The target was a TonB C-terminal domain-containing protein from unclassified Candidatus Rokubacteria.

Target sequence: MAGTRHTALAAPTPAPAESGAAYGGYLAEVRRRIQEALRYPQAARRRGLSGTVQIEILIEPDGAIGGVTLATSSSHRLLDEAALDTVRRLAPTPFPADLIRRPLRVKLPVVFELR

Starting minibinder sequence: MIVYFNDKEYDRIFDLLESIRDKSKKYKELFTLLAYAEEDKNGYPYVEASEDFAKAFEELKEYVKNQ

Here is the predicted structure of the unmutated complex.
């Protein structure tokens, strides 16, 4: 094999495929997609509301969102509901071929910032 | 149908719908439409709604005007 991708870093590396640490890149992509899809309610913008909603999501093995719950409120019901709705509409995020497809339960921030 | 609001109409109708949104599915849907209203290039809020919901918004405008 050419290059430095050989297992010189660590062997065995089953942890990336089976542990939460291995899913960091995948979860970063999920978070990016949530933020990109986020719809800031016009009512919230008009009232100057901002904050962070902590959500807990269940990701199914096919990459679809199986469920989402509110973990920590932004203190604004309108923002909390917008975050939950955005995640519920998210298209499946495919697992990369090098990761084991399995259910993931994670907490993620959804950030509402006024420009 | 496209329904435009001035700022005063928007704020009054939003506050009303927020207070009654849980009393019917129709009020909840009207509330959601207004909460996610768009703005045109000049900053005027608007919603795209069915004929039935557009009529409801026009009735709400008249109601808040008379209060």
């Amino acid at each position: 094999m050419a290059g430095t991708r050989h297992t010189a870093l660590a062997a065995p590396t089953p942890a990336p495929a089976e542990s939460g640490a291995a899913y960091g890149g995948y979860l970063a992509e999920v978070r990016r997609r949530i933020q990109e899809a986020l719809r800031y309610p016009q009512a919230a913008r008009r009232r100057g509301l901002s904050g962070t909603v902590q959500i807990e999501i269940l990701i199914e093995p096919d990459g679809a969102i199986g469920g989402v719950t509110l973990a920590t409120s932004s203190s604004h019901r309108l923002l909390d509901e917008a975050a939950l709705d955005t995640v519920r509409r998210l298209a499946p995020t495919p697992f990369p071929a090098d990761l084991i497809r399995r259910p993931l339960r994670v907490k993620l921030p959804v950030v509402f910032e006024l420009r | 149908m496209i329904v435009y609001f001035n700022d005063k109409e928007y704020d009054r109708i939003f506050d009303l719908l927020e207070s009654i949104r849980d009393k019917s599915k129709k009020y909840k849907e009207l509330f959601t439409l207004l909460a996610y209203a768009e703005e045109d290039k000049n900053g005027y809020p608007y919603v795209e709604a069915s004929e039935d919901f557009a009529k409801a918004f026009e009735e709400l405008k008249e109601y808040v005007k008379n209060q």

All structures and outcomes described here were predicted by computation, not measured.

The first candidate carried the binder mutations F14M and D22Q, after which predicted binding was reduced. In the starting design, F14 on binder helix 1 packed against target A43, R47 and L78, while binder D22 only grazed target R77. The variant could not be placed reliably on the target. Methionine may have covered that patch less well than an aromatic ring, although the two mutations were not tested separately. The starting design remained the incumbent.

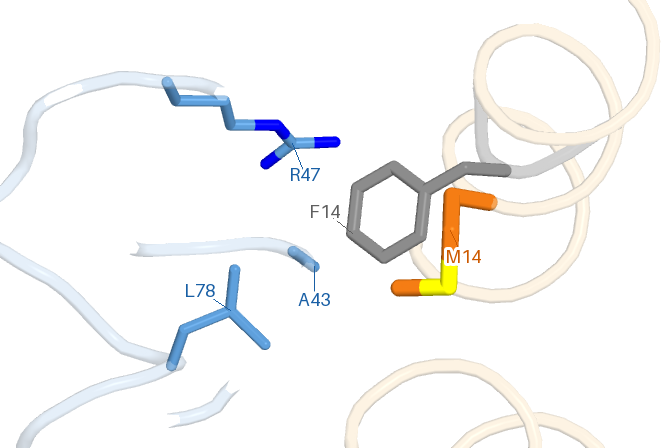
F14M beside target A43, R47 and L78, with the old side chain in gray, the new one in orange and target residues in blue. Throughout, dashed lines are the polar contacts of just the one model drawn; the text counts only contacts that most of the models share.

Next, D7E, A35G and A37I were examined together, and predicted binding was diminished. Binder D7 had formed a salt bridge with target R46, A35 on helix 2 had made backbone-to-backbone hydrogen bonds with target Q42 and A43, and loop residue A37 had brushed target Q42. No dependable binding mode emerged. A flexible glycine might have loosened the hydrogen-bonding backbone, or isoleucine might have crowded the loop. None of the three was kept.

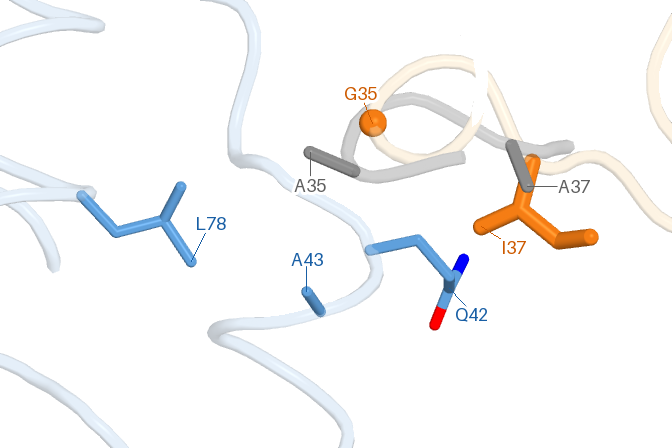
A35G and A37I near target Q42, A43 and L78, with the variant laid onto the earlier design's pose.

As far as predicted binding went, R21Y was detrimental. R21 on binder helix 1 had formed a salt bridge with target E81 while lying near the like charge of target R77. With tyrosine, the binder's placement became uncertain, possibly because a bulky, rigid ring suited this charged patch poorly. Arginine was retained.

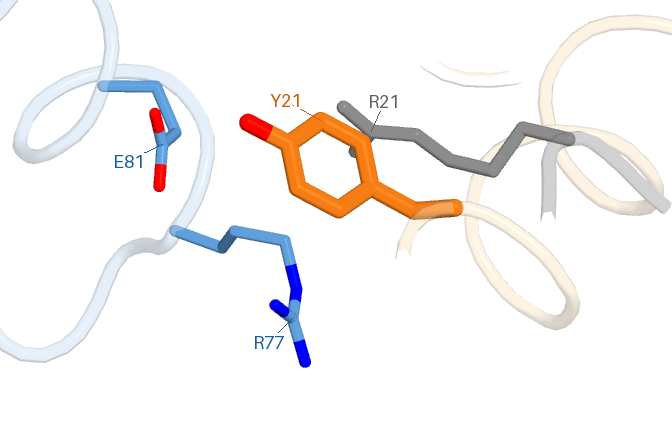
R21Y beside target R77 and E81.

With D15E and F31Y, predicted binding improved greatly. On binder helix 1, D15 had formed a salt bridge with target R47; E15 only grazed that arginine, and binder E18 took up the bridge. On helix 2, F31 had packed against target L78, whereas Y31 made light contact with target L78 and E81. The new pairing may have had better geometry, or the tyrosine hydroxyl may have suited the polar surroundings of the leucine. Neither mutation could be credited alone, and both entered the new incumbent.

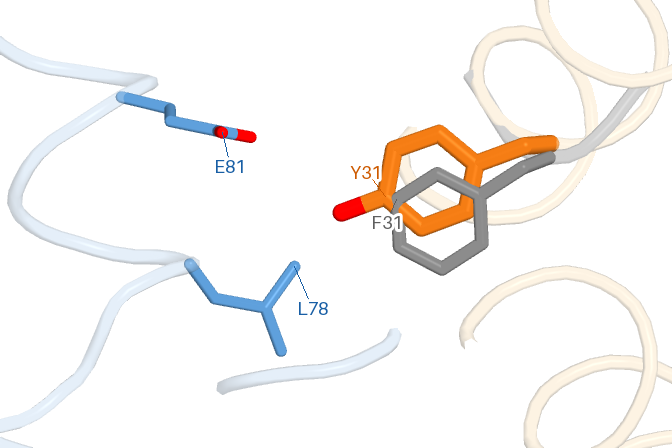
F31Y beside target L78 and E81.

Modelled engagement of the target intensified in the P45L variant. Proline on binder strand 3 had scarcely reached target R46, but leucine packed against both target Q42 and R46. Binder D7 also gained packing on target R46 and binder A37 a backbone hydrogen bond to target Q42, while binder E39 lost its packing on that glutamine. Leucine's longer reach probably let it cover the aliphatic parts of these polar side chains. This candidate became the incumbent.

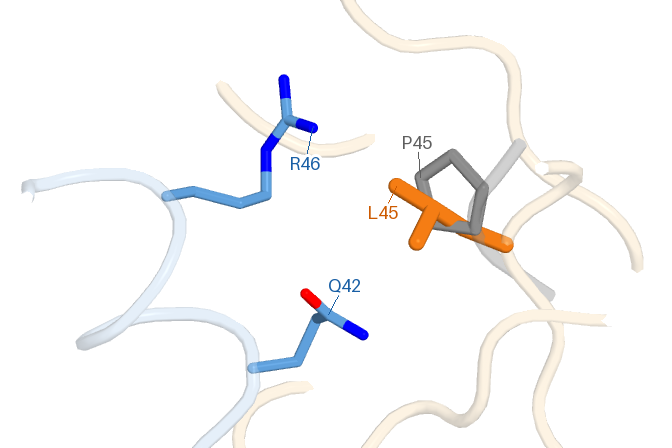
P45L beside target Q42 and R46.

Together, K25P, K55R and E62A raised predicted binding. Position 25 lay on binder helix 2 and the other two on helix 3, and none made a steady target contact before or after mutation. The contacts therefore did not explain the gain, though an effect on the binder's own fold was possible. All three were carried forward in the new incumbent.

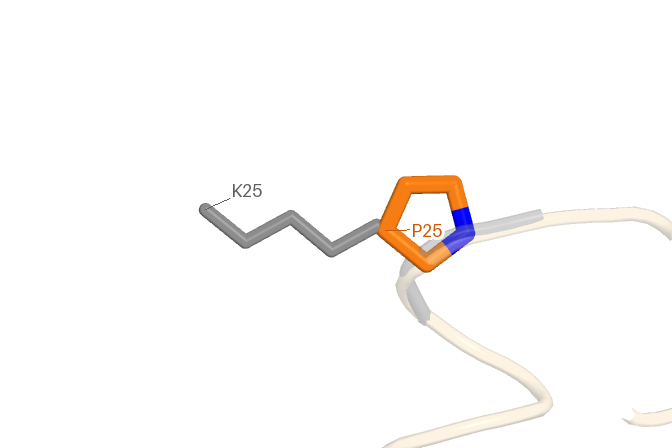
K25P, with no target residue close enough to be drawn.

Predicted binding after D7Q was sharply reduced. D7 on binder helix 1 had both packed against target R46 and formed a salt bridge with it, whereas glutamine held no lasting contact. Binder Y10 also lost its packing and hydrogen bond with target A43, and binder A37 its hydrogen bond to target Q42. The negative charge appeared to anchor a wider set of contacts in a way that a neutral amide could not. The incumbent stood.

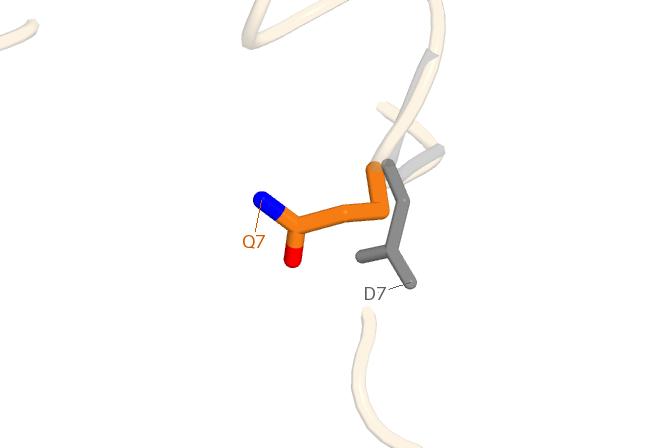
D7Q, with the old binder laid onto the new pose and no target residue close enough to be drawn.

When D7G was examined, predicted binding was greatly diminished. Glycine removed both the carboxylate that had paired with target R46 and the side chain that had rested against it, and no reliable complex was obtained. This again suggested a need for an acid here, although glycine may also have weakened the helix. The mutation was dropped.

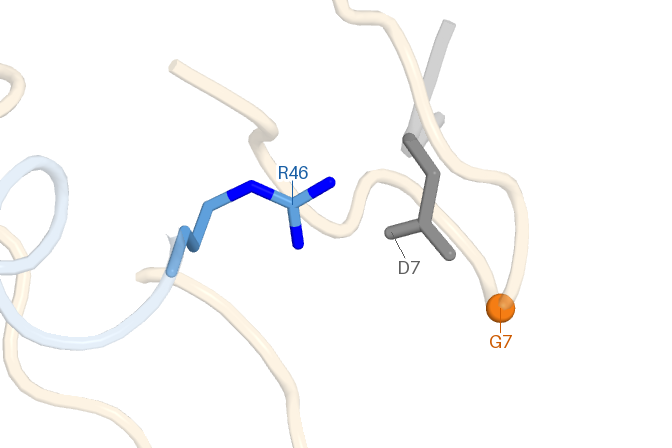
D7G near target R46, with the variant laid onto the earlier design's pose.

For computed binding, the pair D11Q and D22Q was strongly detrimental. Binder D11, one helical turn from D7, had also formed a salt bridge with target R46, while binder D22 had only skimmed target R77. Neither glutamine kept a steady contact, the binder shifted on the target, and its A37 no longer packed against target Q42. Loss of the salt bridge was the likelier cause, but D22Q was never tested alone. Neither mutation was kept.

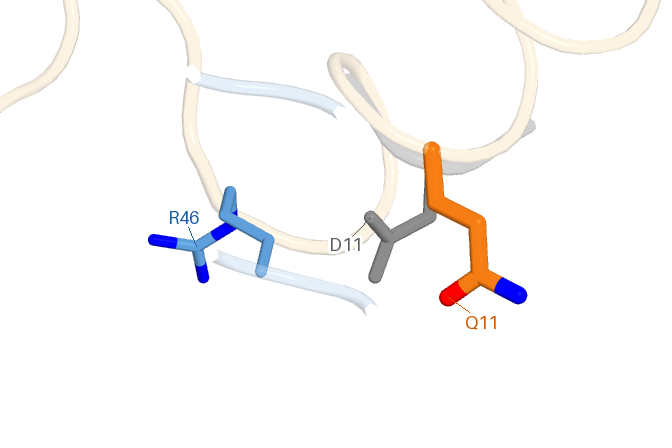
D11Q beside target R46.

In the case of R21Q, predicted binding was essentially unaffected. Glutamine only lightly touched target R77 and E81, giving up both the arginine's salt bridge and its like-charge encounter. Binder K28 took on those same interactions, while binder A37 lost its packing on target Q42. Compensation by the lysine may explain why a slim polar residue was tolerated where tyrosine had not been. The incumbent kept R21.

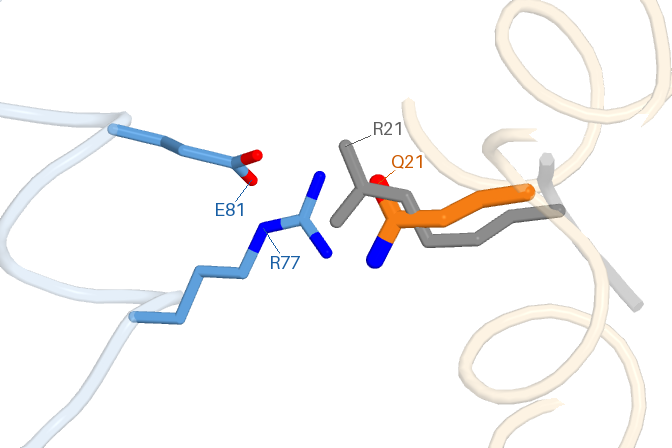
R21Q beside target R77 and E81.

Modelled engagement by the variant carrying A37G and F53D persisted nearly unchanged. Binder A37 had packed against target Q42 and hydrogen-bonded to it through the backbone, whereas glycine made only marginal contact. Position 53 on binder helix 3 had no steady target contact as either residue. The loop's hold on the glutamine thus seemed dispensable, at least in this combination, and the incumbent was not replaced.

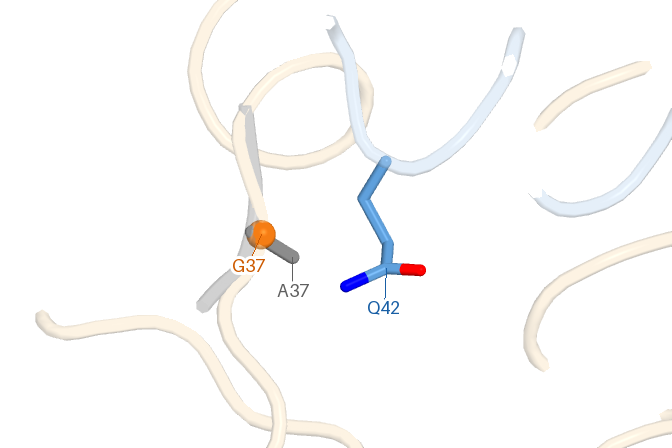
A37G beside target Q42.

Combining D7G, A37G and F53D lowered predicted binding substantially. In the incumbent, D7 had engaged target R46 and A37 had engaged target Q42, but the variant found no well-defined position on the target. Because A37G and F53D had been tolerated together and D7G had been damaging alone, the missing aspartate was the probable cause. The candidate was set aside.

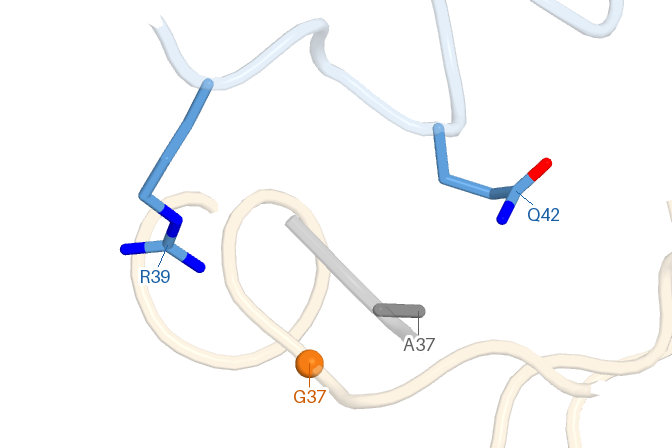
A37G near target R39 and Q42, with the variant laid onto the earlier design's pose.

After D7G and A37G, with F53 left in place, predicted binding was again sharply reduced. The same binder positions facing target R46 and Q42 were stripped of their side chains, and the modelled complex was unreliable. Keeping the helix 3 phenylalanine offered no rescue, consistent with position 7 driving the loss. The incumbent stayed.

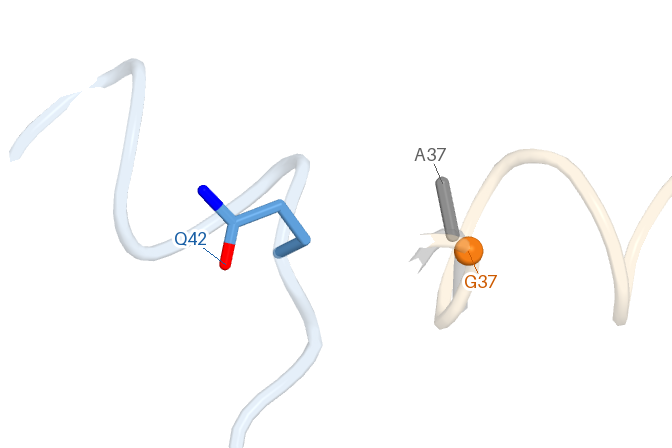
A37G shown with target Q42.

K23L was examined next, and it greatly diminished predicted binding. Neither lysine nor leucine at this helix 1 position made steady contact with the target. Nevertheless, binder R21 lost its salt bridge with target E81 and its proximity to target R77, and binder A37 lost its packing on target Q42. The effect was presumably indirect, and these changes did not clearly account for its size. Lysine was retained.

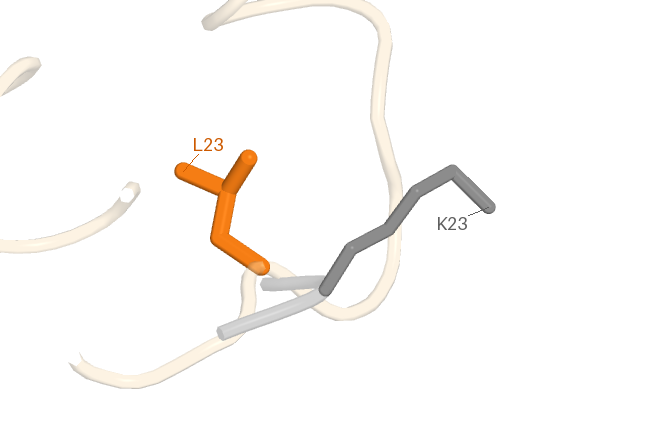
K23L, with no target residue near enough to be shown.

As far as predicted binding went, N66Q was about neutral. This position, on helix 3 near the binder's C-terminus, had no persistent target contact with either amide, so an extra methylene probably mattered little. The mutation was not adopted.

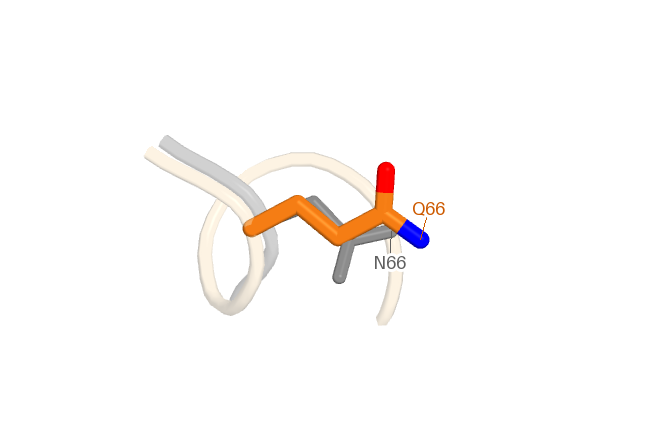
N66Q, with no target residue close enough to be drawn.

With L60A, computed binding was largely unaffected. Neither the leucine nor the smaller alanine on binder helix 3 held a contact with the target, and the interface apparently did not depend on hydrophobic bulk there. The incumbent kept L60.

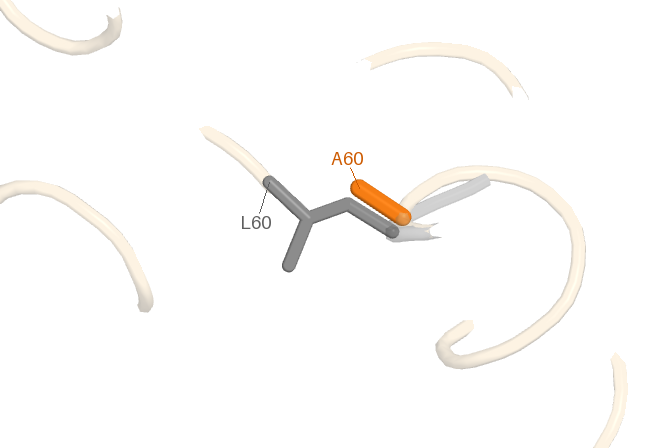
L60A, with no target residue near enough to be shown.

Predicted engagement by the D7E variant stayed about the same. Like aspartate, glutamate packed against target R46 and formed a salt bridge with it, although binder L45 lost its packing on that arginine. Set against glutamine and glycine, this indicated that charge mattered more than side-chain length at position 7. It also pointed to A35G or A37I in the earlier triple mutant, though that candidate had a different background. D7 was retained.

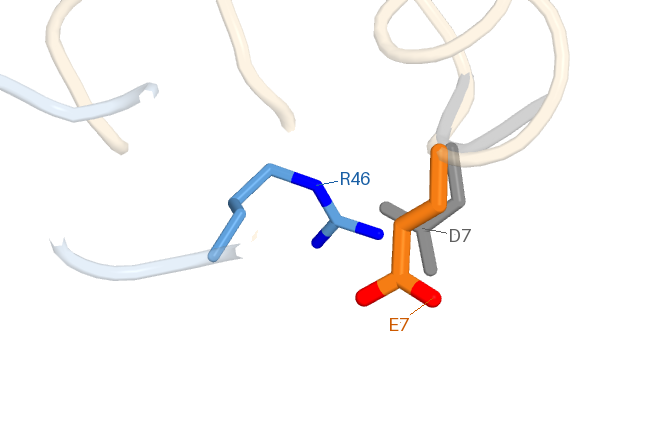
D7E beside target R46.

Together, Y10S and Y31L lowered predicted binding severely. Y10 on binder helix 1 had packed against target Q42, A43 and R46 and hydrogen-bonded to the backbone of target A43, while binder Y31 had only brushed target L78 and E81. The variant could not be positioned with confidence. Serine was probably too short to replace the ring and its distant hydroxyl, though a contribution from Y31L could not be excluded. Both tyrosines stayed.

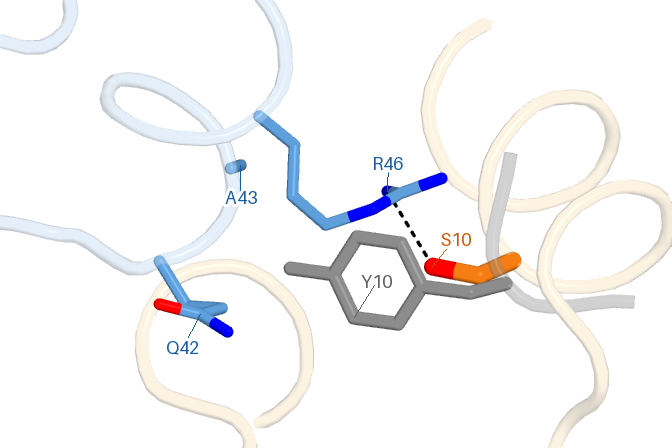
Y10S beside target Q42, A43 and R46.

Predicted binding after D22A and L45E was greatly reduced. Alanine gave up a faint contact with target R77. Binder E45 kept the leucine's packing on target Q42 and R46, adding a hydrogen bond to the former and a salt bridge to the latter. However, binder D7 exchanged its packing on target R46 for a backbone hydrogen bond, and binder A37 lost its packing and hydrogen bond with target Q42. Another acid may have crowded an arginine already paired with binder D7 and D11, although the mutations were not separated. Neither was kept.

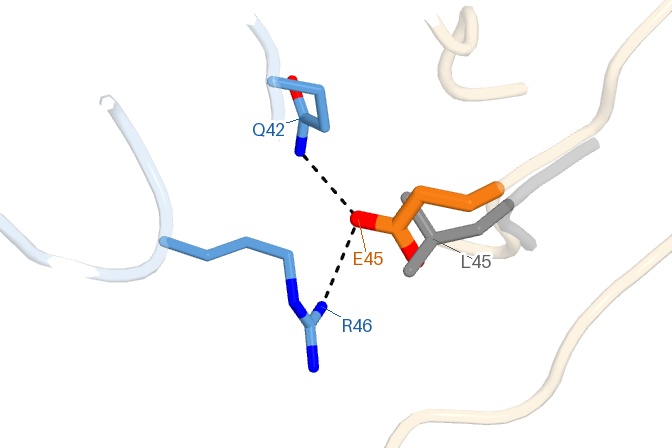
L45E beside target Q42 and R46.

The best design overall carried D15E, K25P, F31Y, P45L, K55R and E62A. Its interface was modelled with confidence, and it was predicted to bind far better than the starting design.

Final sequence: MIVYFNDKEYDRIFELLESIRDKSPKYKELYTLLAYAEEDKNGYLYVEASEDFARAFEELKAYVKNQ

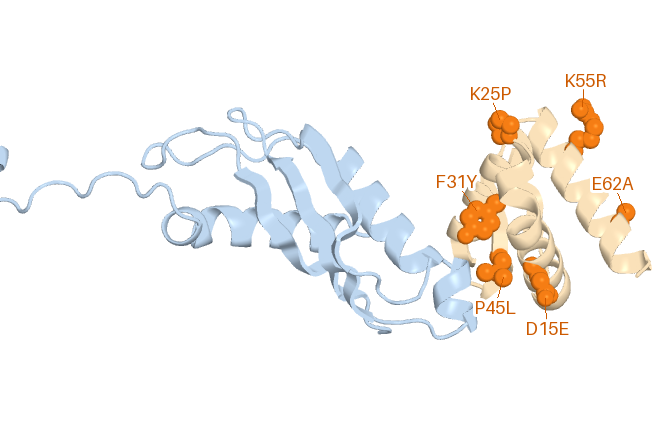
The whole final complex, with the target in pale blue, the binder in pale orange and side chains that differ from the start as orange spheres.

The predictions favored a binder whose first helix met the target's arginines with acids and aromatic rings. The clearest requirement was aspartate or glutamate at binder position 7, paired with target R46. Combined mutations also supported an acid at 11 for the same arginine, tyrosine at 10 across target Q42, A43 and R46, and phenylalanine at 14 against target A43, R47 and L78. Leucine was favored over proline at binder position 45, against target Q42 and R46. Completing the interface, binder E18 paired with target R47, binder R21 paired with target E81, binder Y36 packed against target R39 and P41, and the binder backbone hydrogen-bonded to target Q42 and A43 from position 35 and to target Q42 from 37.

The predictions disfavored removing the charge at binder position 7, tyrosine at 21 (where glutamine was tolerated) and leucine at 23. Less certainly, because the mutations came in combination, they argued against losing the rings at 10 or 14, neutralizing 11, placing glycine at 35, or adding an acid at 45, even though that acid formed a new salt bridge.